# Side-chain swaps in a minibinder against a *Heliocybe sulcata* membrane protein

A helical surface rich in methionine and aromatic residues, interrupted by glycines and threonines and flanked by arginines, asks a binder to match an uneven, mostly nonpolar shape while accommodating scattered polar groups. The site belongs to a *Heliocybe sulcata* member of the family of membrane-associated proteins in eicosanoid and glutathione metabolism.

Target sequence: MTWQRRLIHAASRVHAYQNYSLRFNNPPPAFETTSTMSVTLVLPQGYTYVLASAVSILPLLTWQTYRVGKARAASGIKYPQLYAEKAEAEASKEALLFNCMQRAHQNTVELLPIILLGTLVTGLSHPYIAASLCTTFVISRAIYTIEYAAGNPSRRNARGGAFGIYSAGMLMMTATWTVGRMLFAELSS

Starting minibinder, 91 residues: DIEELIEELMDLLSDGGDDLDYDKVEDLMFKIVKAGSSSGSSSKEKAAAVVAVILALEYVQVAQEMDDDDNEKEKKLNVEHMREMMEDFLQ

This is the structural model for those sequences.
Amino acid sequence: MTWQRRLIHAASRVHAYQNYSLRFNNPPPAFETTSTMSVTLVLPQGYTYVLASAVSILPLLTWQTYRVGKARAASGIKYPQLYAEKAEAEASKEALLFNCMQRAHQNTVELLPIILLGTLVTGLSHPYIAASLCTTFVISRAIYTIEYAAGNPSRRNARGGAFGIYSAGMLMMTATWTVGRMLFAELSS
Amino acid sequence: DIEELIEELMDLLSDGGDDLDYDKVEDLMFKIVKAGSSSGSSSKEKAAAVVAVILALEYVQVAQEMDDDDNEKEKKLNVEHMREMMEDFLQ
């Protein structure tokens, strides 16, 4: 709390002097901006591609959900059962494929917080890299879902599926690095 | 020193592949936090210690998603990117 107040105060003093010079060339000398400070976040050129790549996750998820529903119907596995039991999957190819489709969808859902935060935050500093990595993730997850659905769970990262996980790691780590530099800059000002 | 400890951490993560020694990783992360908490460390060194530990935890999560696959090249690429991020951060 006190640490955060010192950061806000330091940032507001820099803004106050710049705004004072631009907006109020003749304000009283004792005027401070501590009462109405705002922080401006400027989206870089190309941030629209970051948003487009993030939104492209929606058709991926919708498609995966559709495929799970189709596989559930073919397997006869009823709600609320999330996966076929081991014995069911061993006795039925349809139940095994349902498990593969469900796991592919769940794995994508498990990565969503990483991808969304990673893309949107990394995009603040590196918009074209963020959009490219997010798009790579979406394409890689589509391939991953297809390979998993072929009943080959050991090949789930084949044909560049691993680049999807690599892209997720890159987005997450770059986002952490980006915020770390932003915080260090505020602490040092 | 913190920079040397961070490079040692990156080496450990890179060399671990599918058989990462989590106890050694944890021990090294604690050493980095301890070094960053010392009164002699700069604000940059303190921030670098925190970022390095968080990046290492993030790498472990990603690496676990690649377990049971032949993804050692992708794991090493992730570690090399982290190494570059930390070198740039410490400049």

Binding has not been measured, and every structure and effect described here is a computed prediction. A script chooses each swap and applies it to the parent sequence, the best design so far; only improvements are carried forward. All target residues discussed are numbered above 100, and lower numbers belong to the binder.

## 1. Ala47→Met

Ala47→Met is a probable improvement in predicted binding. Both residues lie against target Phe184 from binder helix 3, so no new partner appears. The longer, flexible methionine may cover the aromatic ring more fully than a methyl group can. This mutant becomes the parent sequence.

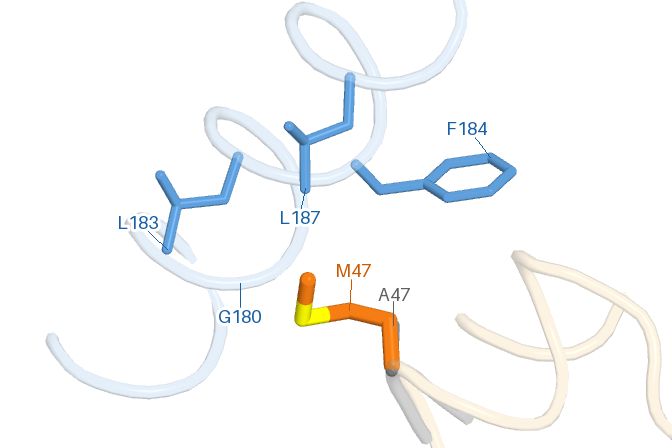
Ala47→Met, with the old side chain in gray, the new one in orange, and target Gly180, Leu183, Phe184 and Leu187 in blue. Only one of the repeated predictions is pictured each time, with dashes for its possible hydrogen bonds; the description keeps to bonds found in a majority of the models.

## 2. Phe89→Ala

Introduced into the parent sequence, Phe89→Ala produces a loss in modelled binding. The phenylalanine, on helix 4, rests on target Trp177, Gly180 and Arg181, whereas alanine reaches only Trp177. The backbone hydrogen bond between binder Met85 and Trp177 also disappears, as does the salt bridge from binder Asp88 to Arg181. A large side chain here probably helps seat this end of the helix.

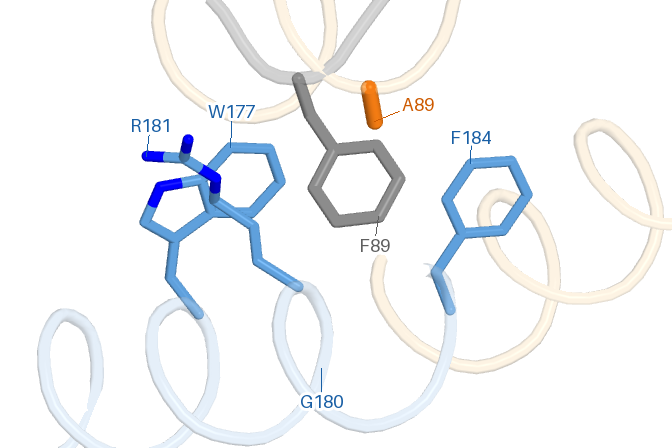
Phe89→Ala beside target Trp177, Gly180, Arg181 and Phe184.

## 3. Glu74→Met

The computed effect of Glu74→Met on binding is favorable. On helix 4, methionine keeps the glutamate's contacts with target Ala162 and Tyr166 and adds Phe163. Replacing a carboxylate with a nonpolar chain plausibly suits this hydrophobic patch, although binder Met47 loses target Phe184 and binder Phe89 loses target Trp177. The swap is retained.

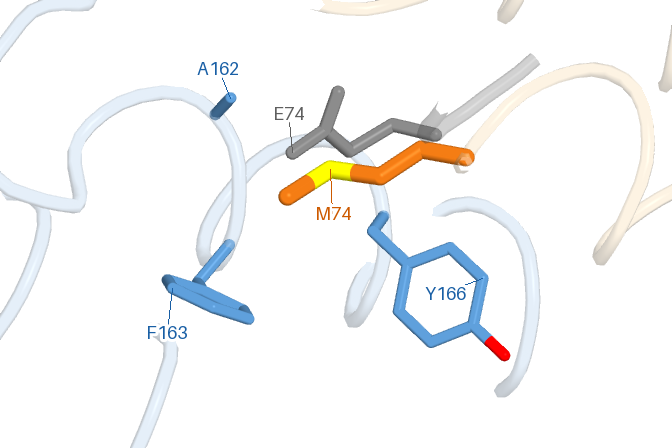
Glu74→Met with target Ala162, Phe163 and Tyr166.

## 4. Lys44→Trp

Lys44→Trp is predicted to disfavor complex formation. Lysine and tryptophan both meet target Phe184 from helix 3, and the contacts do not explain the loss. The rigid indole may be harder to accommodate than a slender, flexible chain.

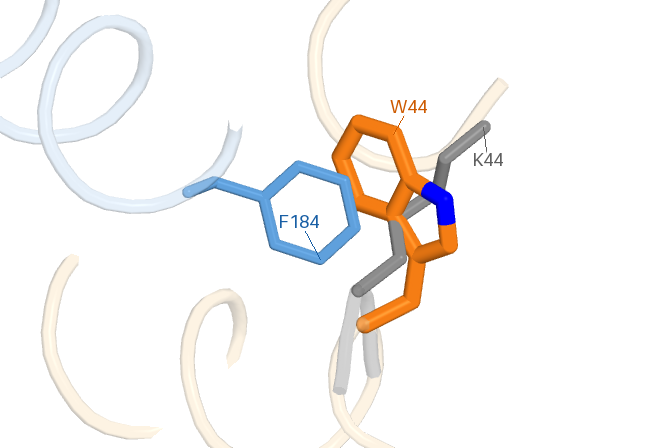
Lys44→Trp next to target Phe184.

## 5. Lys73→Asp

The Lys73→Asp mutant is at parity with the parent sequence in predicted affinity. Lysine, on helix 4, has no lasting partner on the target, while aspartate forms a salt bridge with Arg159. Binder Asn71 also gains a hydrogen bond to the target Asn157 backbone, and Phe89 regains Trp177. The new polar pairs may only repay the cost of displacing water, and the swap is not kept.

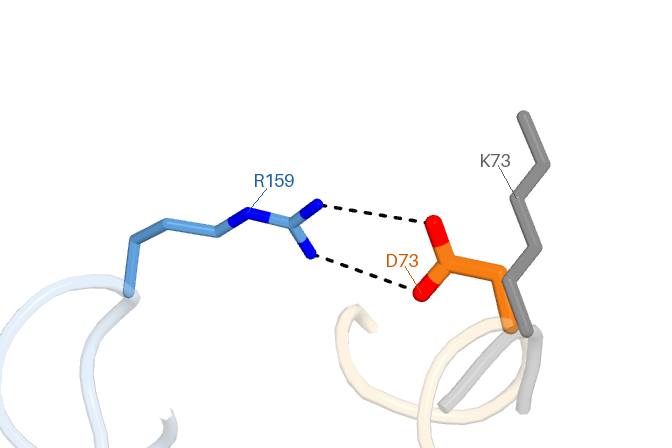
Lys73→Asp with target Arg159.

## 6. Asn78→Met

Asn78→Met yields a binder expected to grip the target more firmly than the parent sequence does. Asparagine, on helix 4, touches only target Tyr166; methionine extends to Gly169 and Met173 as well. Glycine leaves a hollow on a helix surface, which a flexible nonpolar chain can plausibly fill. Binder Met47 and Phe89 also pick up target Phe184, and the swap is carried forward.

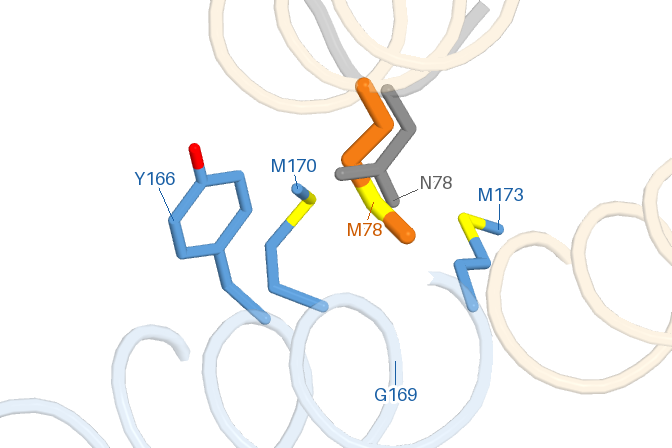
Asn78→Met among target Tyr166, Gly169, Met170 and Met173.

## 7. Lys73→Asp alongside Met78

With Met78 in place, Lys73→Asp is a probable wash for predicted binding. Lysine again makes no persistent contact, and aspartate now only grazes target Arg159, while binder Phe89 loses Phe184. The earlier salt bridge thus appears to be an unreliable feature.

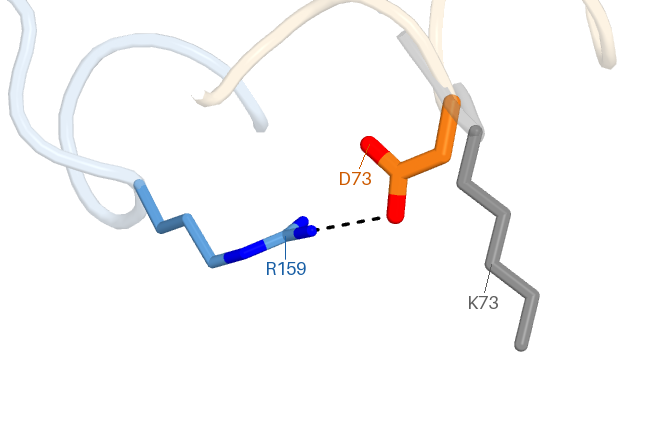
Lys73→Asp near target Arg159.

## 8. Glu65→Met

Placed in the parent sequence, Glu65→Met produces no net change in modelled binding. Glutamate, on helix 3, makes a backbone hydrogen bond with target Asn157 and leans on Ile165. Methionine keeps Ile165 and adds Leu111 but gives up the hydrogen bond, so the polar loss and nonpolar gain may cancel.

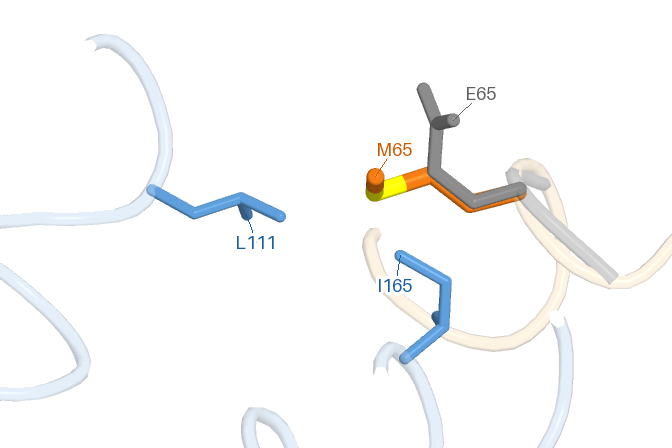
Glu65→Met with target Leu111 and Ile165.

## 9. Leu77→His

The predicted effect of Leu77→His on binding is neutral. This helix 4 position trades nonpolar contact with target Tyr166 for a hydrogen bond to it. Binder His81 meanwhile loses its own hydrogen bond to that tyrosine, and Phe89 leaves Phe184. The new bond seems to replace an existing one without adding to the interface.

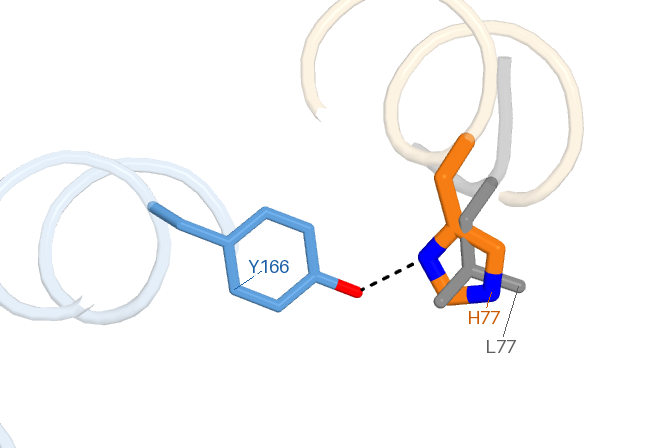
Leu77→His beside target Tyr166.

## 10. Met78→Trp

Met78→Trp likely disfavors complex formation, according to the prediction. Tryptophan keeps target Tyr166 and Gly169 but touches Ile165 in place of Met173. Hydrophobicity alone appears insufficient here: a broad, flat ring probably follows the surface toward Met173 less well than an unbranched chain.

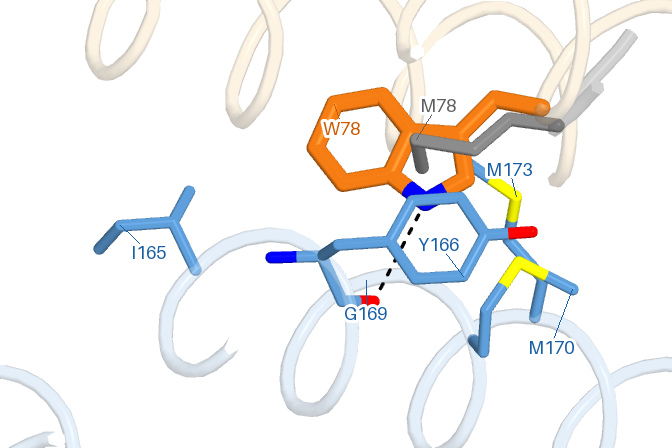
Met78→Trp with target Ile165, Tyr166, Gly169, Met170 and Met173.

## 11. Lys44→Gln

The Lys44→Gln mutant matches the parent sequence in predicted affinity. Glutamine preserves the contact with target Phe184. At target Trp177, a hydrogen bond from binder Asp88 and contact from Phe89 appear as the backbone hydrogen bond involving Met85 is lost. Read together with the tryptophan mutant, this suggests that position 44 can spare its charge but is sensitive to bulk.

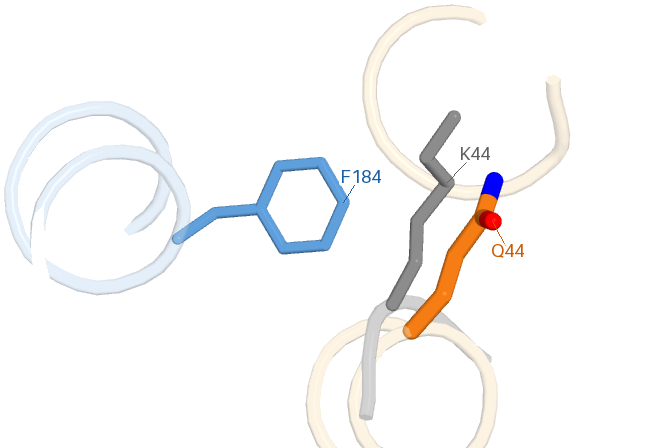
Lys44→Gln next to target Phe184.

## 12. Ile54→Leu

Ile54→Leu yields a binder predicted to hold the target about as firmly as the parent sequence does. Either isomer sits against target Thr176 from helix 3, although binder Phe89 loses Phe184 in the mutant. Where the side chain branches seems to matter little.

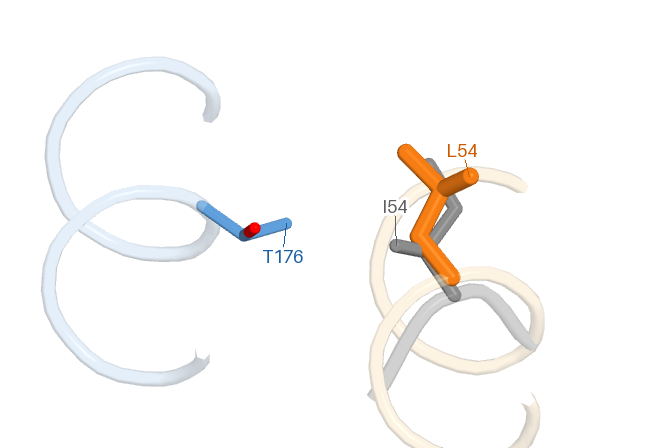
Ile54→Leu with target Thr176.

## 13. Met66→Arg

Met66→Arg is a probable impairment of computed binding. Methionine, in the loop between helices 3 and 4, covers target Ile165, whereas arginine finds no stable partner. Binder Val62 also loses target Gly169, and binder Leu77 loses target Tyr166. A new salt bridge between binder Glu65 and target Arg156 apparently cannot offset the lost nonpolar packing.

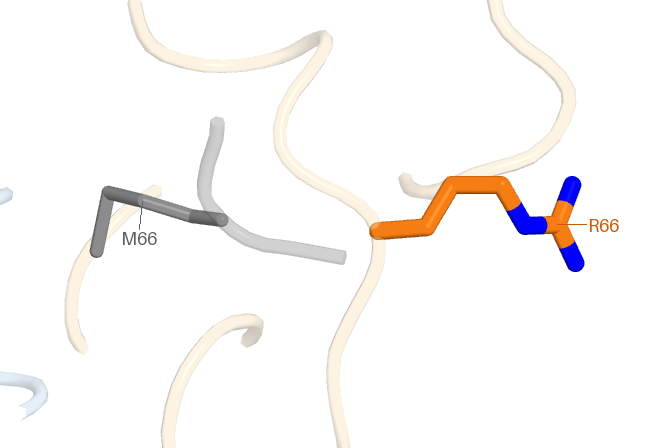
Met66→Arg, with the old binder laid onto the new pose and no target residue close enough to be drawn.

## 14. Glu58→Arg

Introduced into the parent sequence, Glu58→Arg produces a large loss in predicted binding. Glutamate, on helix 3, lies along target Met172 and Met173 and hydrogen-bonds to Thr176. Arginine keeps both methionine contacts but not the hydrogen bond; binder Val62 also parts from Gly169, and Phe89 from Phe184. The threonine hydroxyl probably favors an acceptor here, and the longer cationic chain may disturb the wider fit.

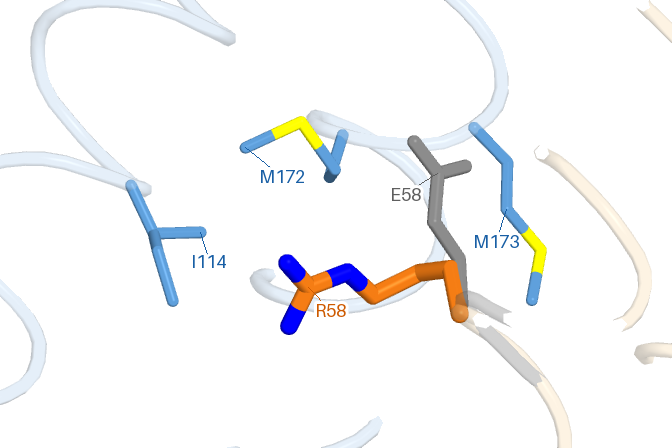
Glu58→Arg near target Ile114, Met172 and Met173, with the old binder laid onto the new pose.

## 15. Met78→Asp

The modelled effect of Met78→Asp on binding is strongly detrimental. Aspartate retains target Tyr166 but falls short of Gly169 and Met173, as the original asparagine does. It also brings a charge to a nonpolar surface, where shedding water is likely to be costly.

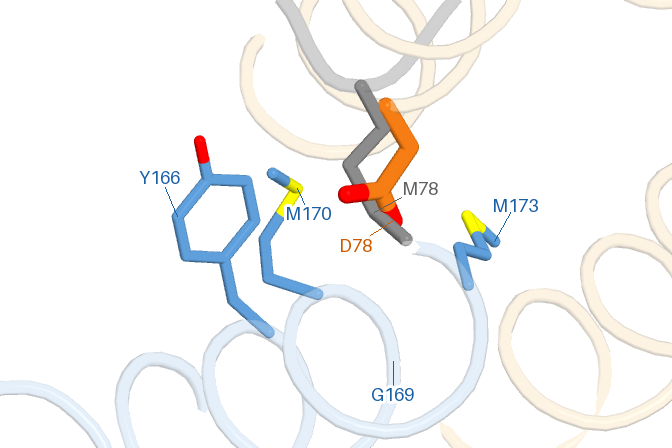
Met78→Asp among target Tyr166, Gly169, Met170 and Met173.

## 16. Leu55→Ile

Leu55→Ile is expected to leave complex formation essentially unaffected. Both residues contact target Met173 and Thr176 from helix 3. Binder Tyr59 loses Met173, and Met47 and Phe89 lose Phe184, and the contacts do not show why these losses carry no clear penalty.

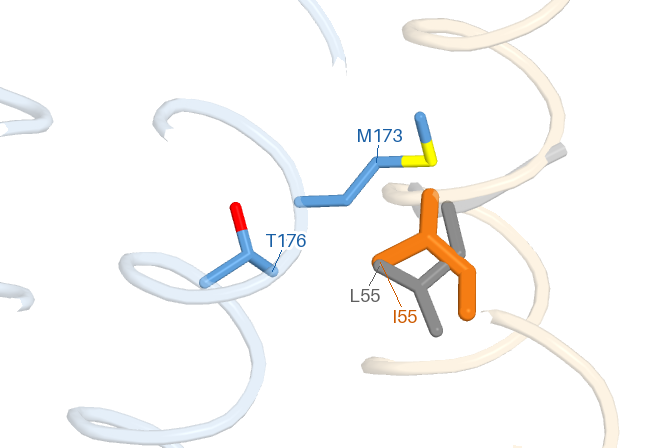
Leu55→Ile with target Met173 and Thr176.

## 17. Leu77→Gln

For the Leu77→Gln mutant, predicted affinity is level with that of the parent sequence. Glutamine only brushes target Tyr166, on which leucine rests, while binder Phe89 regains Trp177. Since histidine is also tolerated, the leucine contact probably contributes little.

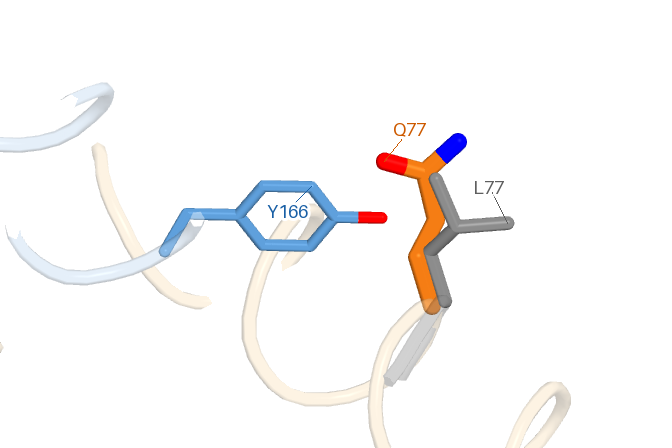
Leu77→Gln beside target Tyr166.

## 18. Phe89→Met

Phe89→Met yields a binder whose computed grip is about as firm as that of the parent sequence. Phenylalanine here touches target Gly180, Arg181 and Phe184; methionine touches Trp177 and Gly180, and binder Asp88 gains a hydrogen bond to Trp177. Given the loss with alanine, nonpolar size seems to matter more than aromaticity.

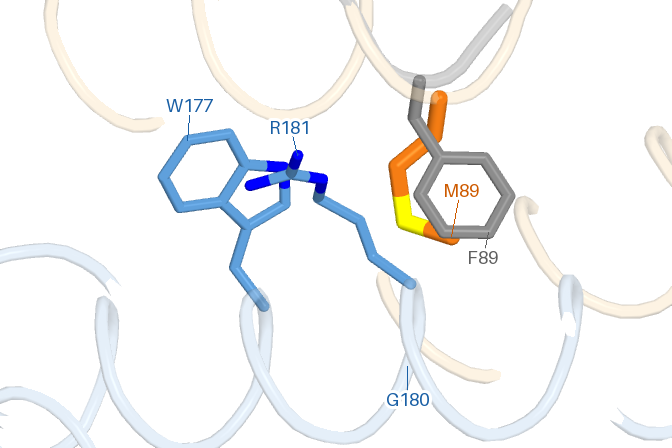
Phe89→Met near target Trp177, Gly180 and Arg181, with the old binder laid onto the new pose.

## The final design

The best design carries Ala47→Met + Glu74→Met + Asn78→Met. It is predicted to bind far better than the starting design, and its interface is modelled with confidence.

Final sequence: DIEELIEELMDLLSDGGDDLDYDKVEDLMFKIVKAGSSSGSSSKEKMAAVVAVILALEYVQVAQEMDDDDNEKMKKLMVEHMREMMEDFLQ

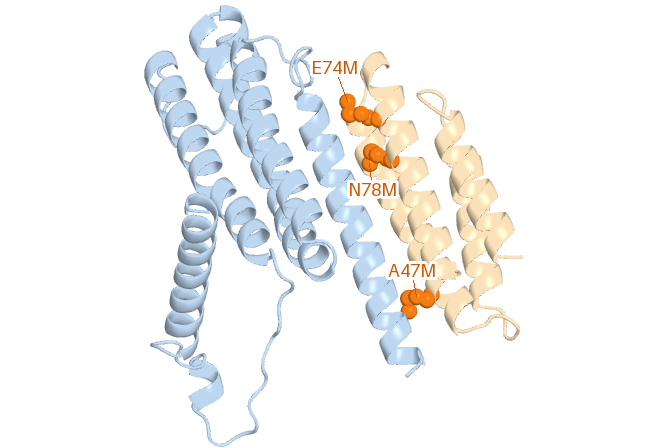
The whole final complex, with the target in pale blue, the binder in pale orange, and the side chains from Ala47→Met + Glu74→Met + Asn78→Met as orange spheres.

## What this target wants from a binder

The predictions favor long, flexible, nonpolar side chains presented by binder helices 3 and 4 along the target stretch from Ala162 to Phe184. Methionine is the best residue tried at position 47 against Phe184, at 74 against Ala162, Phe163 and Tyr166, and at 78 across Tyr166, Gly169 and Met173. It is no general remedy, since it brings no gain at 65 or 89.

The predictions also favor keeping a hydrogen-bond acceptor such as Glu58 facing target Thr176, a nonpolar residue at 66 against Ile165, and a large hydrophobic residue at 89. Binder Tyr59, Val62, His81, Met82, Met85 and Asp88 fill out the interface, as does the salt bridge from Asp67 to target Arg156, but no mutant tests them directly. Positions 54 and 55 accept either leucine or isoleucine, position 77 tolerates polar residues, and aspartate at 73 offers no advantage.

The swaps to avoid most are arginine at 58 and aspartate at 78, followed by arginine at 66, tryptophan at 44 or 78, and alanine at 89.